Q: What is the starting design, and how does it sit on its target?

A: It is a 125-residue nanobody against a DUF4258 domain-containing protein from a Candidatus Diapherotrites archaeon.

Target: MYYERIVLTSHARKRLHRIGFANVFELVKHGKIIRRPKKDGKPGTLQVSGSKRTVLMEFVLWKNELIIKTVKTKG

Starting nanobody: QVQLVESGGGVVQTGDSLMLSCTVSGHLPSNYPVGWFRQTPRKQREFVAAIDSKYPVLIYGNSVKGRFTVSRDNAKNMVYLRMNSLKPEDTAVYFCAVNNTGAPDEDEPSAYDYWGQGTQVTVSS

Predicted structure:
């Protein structure tokens, strides 16, 4: 998966920070795609498993941007 | 000491585009997030957008996502805010600010140690 920039809302950024993920770039780097986008512009799901909880992120790839739409905890 | 100077403000019409620039100078840490905020007389300072200096991470306020784009030129120590599809509700004084401590709350004004003087953007109907 290729992207040059990560884009998110302040709401999503605050949610990630609250659950202990301050470095979004490193978080995404270690994520696993559990649902692949059908094509650019369509949604996919990225999963990151931590020691205490799992994070699911809905994303879209568009014009070299990884756009984080939602962030949820699982667990 | 860090100094910020905003430029590019002005009076435009609804639907226009405008690009603001922020020149950042002084003694900067290796990672210095730059944020854009805006202020109207009747509201508290509102977060617009932020960009990290070390990682390619862009953060937008909900009211401007899809219309505004933040970018930076590290060689020139400049940060830009491109504002498209402007509305009268975007009328405000726009400030850039630097987080010199590396705090992770890029959308909170209290996370920023140095502020520019602001540039007025006025969007007419």
């Amino acid at each position: 998966m290729y992207y040059e920039r990560i884009v998110l809302t302040s709401h999503a950024r605050k949610r990630l920070h609250r659950i202990g993920f301050a470095n979004v770039f490193e978080l995404v780097k270690h994520g696993k795609i559990i649902r692949r986008p059908k094509k650019d512009g369509k949604p996919g799901t990225l999963q990151v498993s931590g020691s205490k909880r799992t994070v699911l992120m809905e994303f879209v790839l568009w014009k070299n941007e990884l756009i984080i739409k939602t962030v949820k905890t699982k667990g | 000491q860090v100094q910020l100077v905003e430029s590019g403000g002005g009076v435009v019409q609804t639907g226009d585009s405008l690009m603001l620039s922020c020149t950042v100078s002084g003694h900067l840490p290796s990672n210095y997030p730059v944020g854009w905020f805006r202020q109207t007389p009747r509201k508290q300072r509102e977060f617009v957008a932020a960009i990290d200096s070390k990682y390619p991470v862009l953060i937008y306020g909900n009211s401007v996502k899809g219309r505004f784009t933040v970018s930076r030129d590290n060689a020139k120590n400049m940060v830009y805010l491109r504002m498209n599809s402007l509305k009268p509700e975007d009328t405000a004084v726009y400030f850039c600010a630097v987080n010199n401590t590396g705090a992770p709350d890029e959308d909170e004004p209290s996370a920023y140690d140095y502020w520019g003087q602001g540039t007025q953007v006025t969007v007419s109907s």

All structures and outcomes here are computed predictions of the interface, not measurements. Numbering runs sequentially along each chain, not by an antibody scheme.

The binder's CDR2 lies along a target strand, with Pro56, Leu58 and framework Tyr60 making backbone hydrogen bonds to the target's Ile6, Leu8 and Ser10. In CDR3, Glu106, Asp107 and Glu108 form salt bridges with the target's helical Arg13 and Lys14.

Q: What does P104K do in CDR3?

A: It brings a predicted gain and becomes the current lead. Proline rests against the target's His17, whereas lysine only grazes Arg13. That hardly explains the gain, though removing proline may free the loop to settle differently.

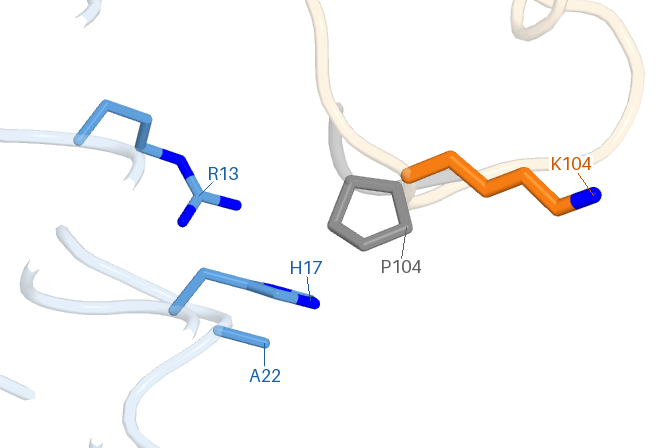
P104K near the target's Arg13, His17 and Ala22, with the old side chain gray, the new one orange and target residues blue. In every panel, a dashed line is a polar contact in that particular model; the discussion ignores those that don't recur across predictions.

Q: What about D105Y, next door?

A: Predicted affinity decreases sharply. The binder's Asp105 only brushes the target's His17, and with tyrosine no reliable binding arrangement emerges. A large ring may not fit this part of the loop.

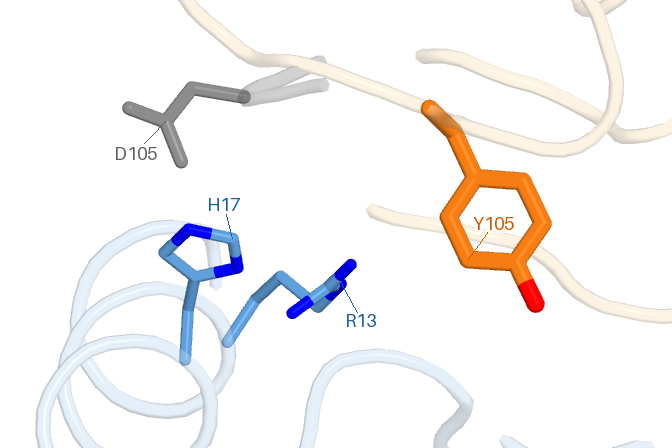
D105Y laid onto the earlier design's pose, near the target's Arg13 and His17.

Q: And P29S in CDR1?

A: This mutant is predicted to bind worse. Neither residue keeps a consistent contact with the target, so the cause is unclear; proline may help hold CDR1 in shape.

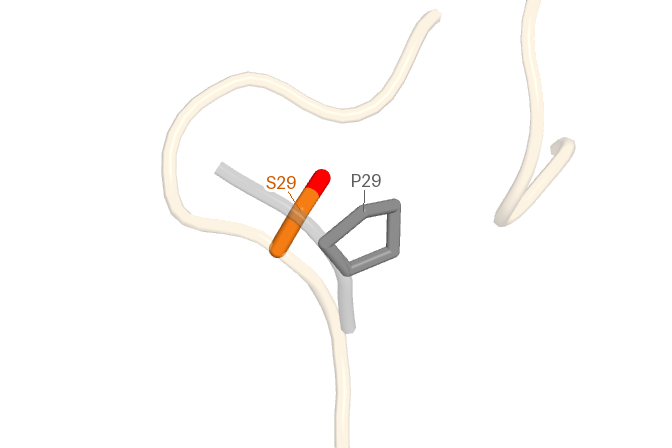
P29S, with no target residue close enough to be drawn.

Q: How does L58V fare in CDR2?

A: It outperforms the current lead in silico and replaces it. Valine keeps leucine's backbone hydrogen bonds to the target's Ile6 and Leu8 and its contact with Val7, and adds contact with Arg5. Beta-branched residues favor strands, which may suit this pairing.

The binder's Asp52, Tyr55 and Val57 also gain contacts with the target's Phe21, Ala22 and Leu8, respectively. Some packing on the target's Ser10 is lost, as is the backbone bond from binder Tyr60 to Leu8.

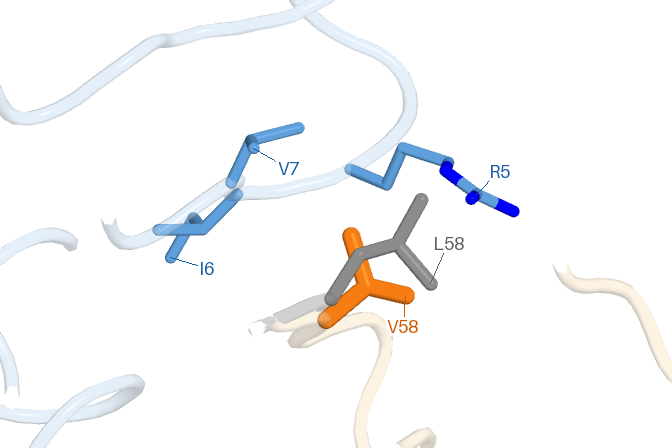
L58V beside the target's Arg5, Ile6 and Val7.

Q: What happens with E106I in CDR3?

A: Predicted affinity stays about level, and the lead keeps glutamate. Glu106 forms a salt bridge with the target's Arg13 and lies against Phe21; isoleucine touches both without the charge pairing. New contacts from binder Pro33 and Tyr55 to Phe21 may help compensate.

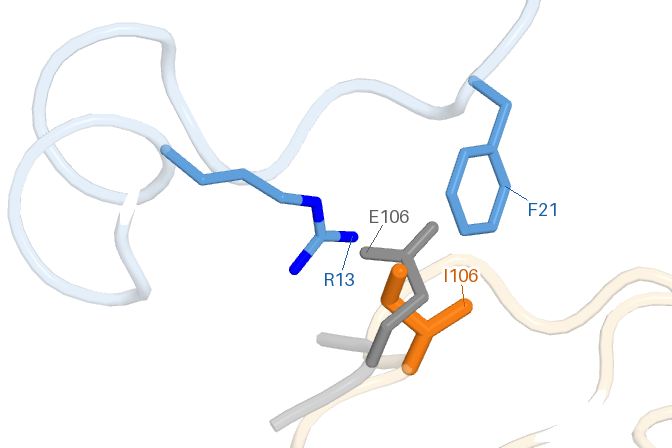
E106I with the target's Arg13 and Phe21.

Q: What does P56F do in CDR2?

A: It causes a large predicted loss. Proline nestles against the target's Arg5 and Phe25 while its backbone bonds to Ile6. With phenylalanine, the complex cannot be placed with confidence, suggesting that proline's compact ring or constrained backbone matters.

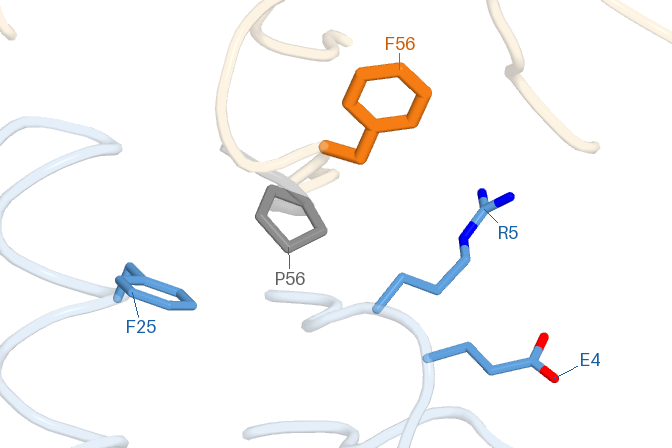
P56F near the target's Glu4, Arg5 and Phe25.

Q: And A103P in CDR3?

A: It performs much like the current lead in silico and is not kept. Alanine has no lasting target contact, and proline just skims the target's Gly20. The binder's Lys104 loses contact with the target's Arg18 and Ile19 at no evident net cost.

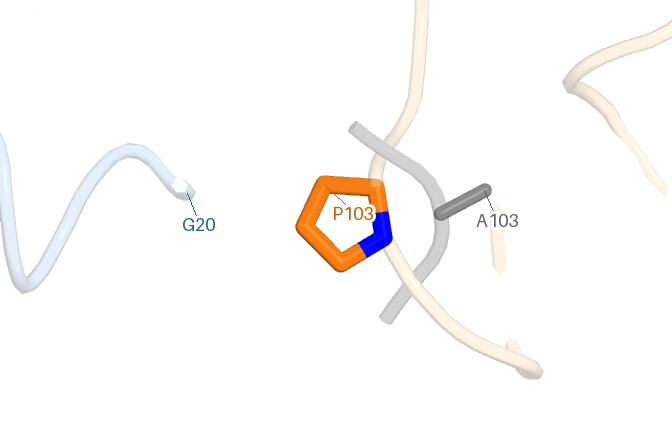
A103P near the target's Gly20.

Q: How about D52W in CDR2?

A: The mutant is predicted to bind far worse. Aspartate sits against the target's Phe21, but tryptophan finds no stable contact, and the binder's Val57 and Ile59 lose Phe21 too. The bulky ring probably disrupts the fit around that residue.

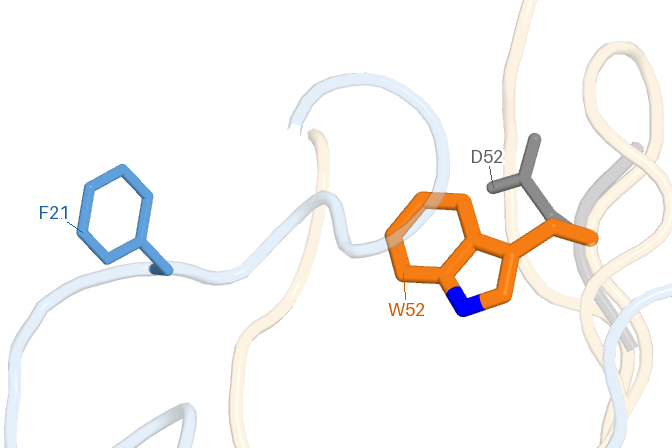
D52W with the target's Phe21.

Q: What comes of Y55H, also in CDR2?

A: Predicted affinity decreases. Histidine touches the same target residues as tyrosine, Ala22 and Phe25, but its smaller, more polar ring may cover that hydrophobic patch less well. Elsewhere, the binder's Lys104 loses a backbone hydrogen bond to the target's Arg13, while Glu106 gains a bond to the backbone of target Phe21.

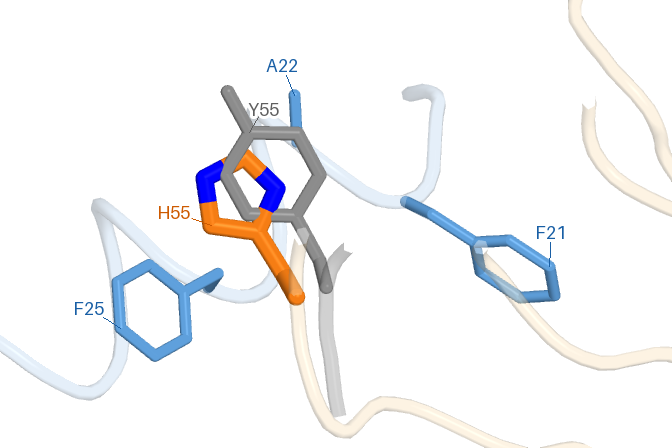
Y55H beside the target's Phe21, Ala22 and Phe25.

Q: What does K104L do?

A: It underperforms badly in silico. In the current lead, Lys104 bonds through its backbone to the target's Arg13 and lies along the loop of Arg18, Ile19 and Gly20. Leucine yields no dependable pose, perhaps because a branched, nonpolar side chain suits that loop poorly.

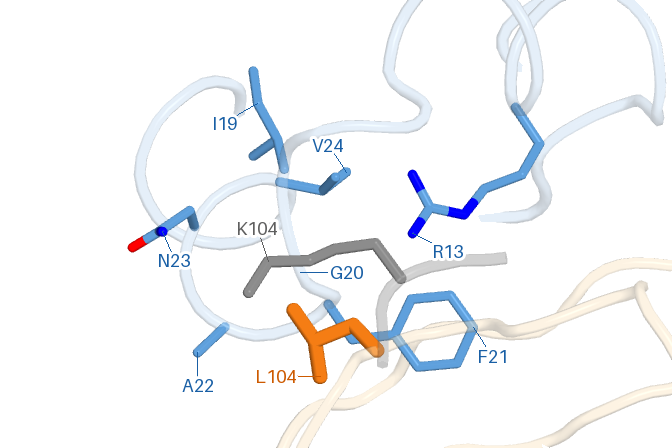
K104L laid onto the earlier design's pose, near the target's Arg13 and the stretch from Ile19 to Val24.

Q: And D105F?

A: The result is a large predicted loss. Aspartate lightly touches the target's Arg13 and His17, and phenylalanine only grazes Leu8 and Arg13. The binder's Asp52 and Val57 lose the target's Phe21, and Tyr55 shifts from target Ala22 to Asn23. As with tyrosine here, the ring seems to unsettle the wider interface.

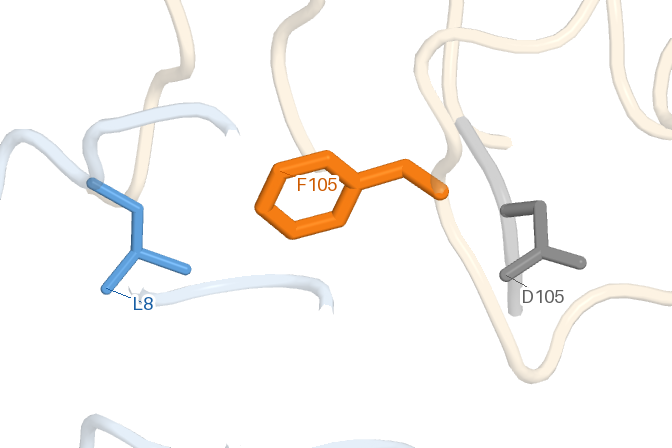
D105F near the target's Leu8, with the old binder laid onto the new pose.

Q: What about D105S?

A: Predicted binding is essentially unchanged, so aspartate stays. Serine gives up aspartate's faint contacts, and the salt bridge from binder Asp107 to target Lys14 also disappears. Alongside the aromatic mutants, this suggests that being small and polar matters more here than carrying a charge.

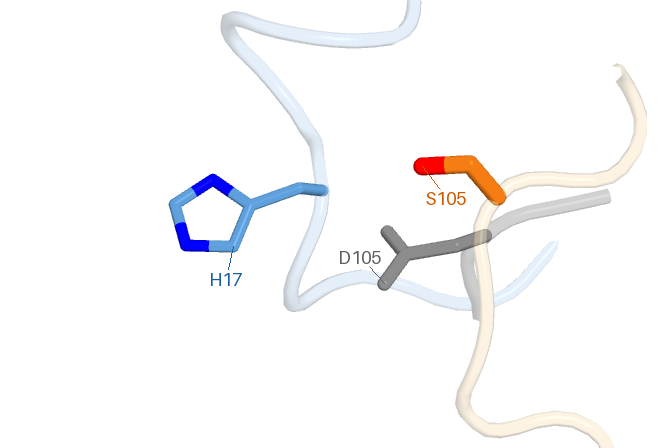
D105S near the target's His17.

Q: How does P56A fare?

A: Predicted affinity drops steeply. Alanine retains the backbone bond to the target's Ile6 and the contact with Arg5, but loses Phe25. Since both a larger and a smaller residue do poorly, proline probably supplies a particular fit and backbone shape.

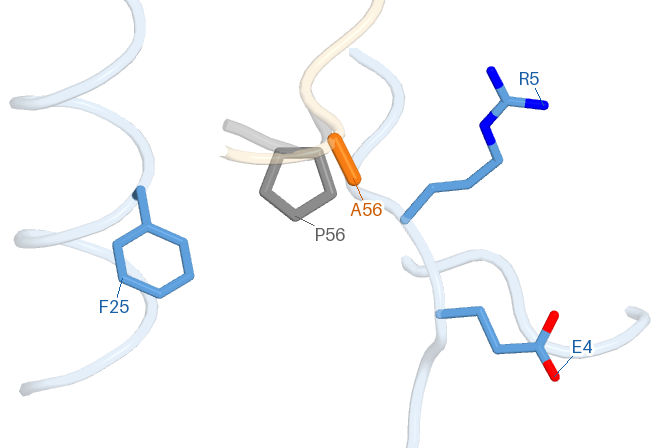
P56A near the target's Glu4, Arg5 and Phe25.

Q: What happens with K104H?

A: It roughly matches the current lead in silico, and lysine is retained. Histidine preserves the backbone bond to the target's Arg13 and the contacts with Arg18, Ile19 and Gly20. Histidine is mostly uncharged, so polarity may be what separates these two residues from proline and leucine.

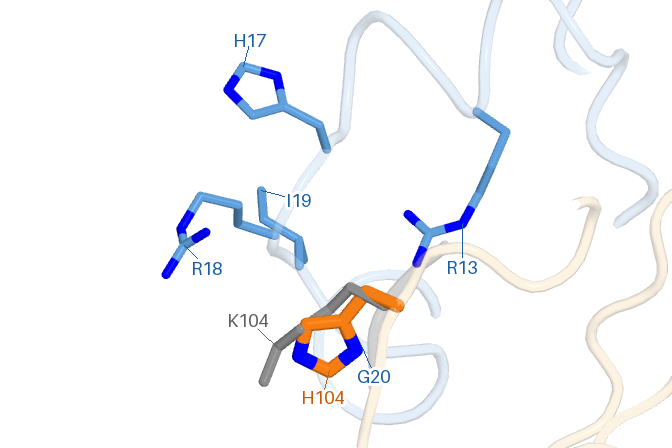
K104H with the target's Arg13 and the loop from His17 to Gly20.

Q: And P33V in CDR1?

A: Predicted affinity increases, making this mutant the current lead. Proline scarcely reaches the target's Phe21, whereas valine packs against it. The branched hydrophobic side chain probably covers more of the ring without crowding it.

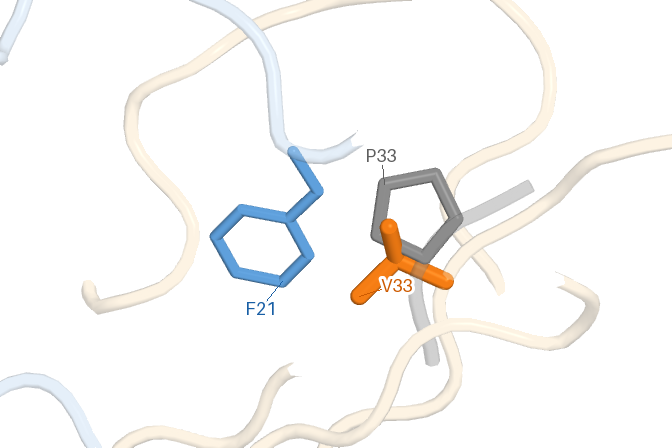
P33V beside the target's Phe21.

Q: What does D52Y do?

A: It brings a predicted loss and is not kept. Tyrosine gives up aspartate's contact with the target's Phe21 and only brushes Arg13. The binder's Val57 loses the target's Leu8 and Phe21, while some contacts form with Phe25 and Ser10. Like tryptophan, tyrosine appears too bulky here.

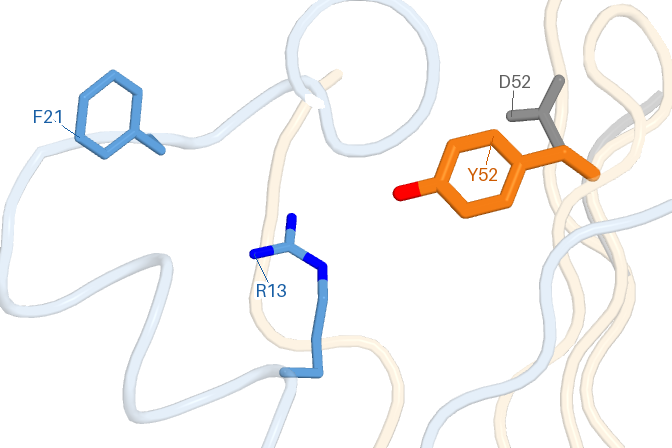
D52Y with the target's Arg13 and Phe21.

Q: Which design is best overall?

A: The one carrying P104K, L58V and P33V. It is predicted to bind far better than the start, with moderate confidence in the modelled interface.

Final nanobody: QVQLVESGGGVVQTGDSLMLSCTVSGHLPSNYVVGWFRQTPRKQREFVAAIDSKYPVVIYGNSVKGRFTVSRDNAKNMVYLRMNSLKPEDTAVYFCAVNNTGAKDEDEPSAYDYWGQGTQVTVSS

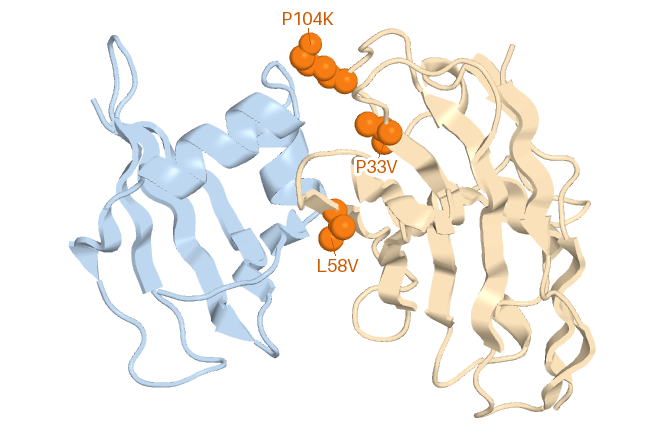
The whole final complex, with the target pale blue, the binder pale orange and the side chains that differ from the start as orange spheres.

Q: What does this target want from a binder?

A: The predictions favor a CDR2 that pairs with the target's strand from Arg5 to Leu8, with proline at binder position 56 and valine at 58. Tyrosine is preferred over histidine at 55, against the target's Ala22 and Phe25. Around the target's Phe21, they favor close packing by modest side chains: the binder's Val33 and Asp52, alongside Val57 and Ile59.

In CDR3, they favor lysine or histidine at 104 and a small polar residue at 105. The binder's Glu106 and Asp107 pair with the target's Arg13 and Lys14, although either salt bridge can be absent with little predicted change. The substitutions to avoid are aromatic rings at binder positions 52 and 105, leucine at 104, and replacements for Pro56 or, on thinner evidence, Pro29.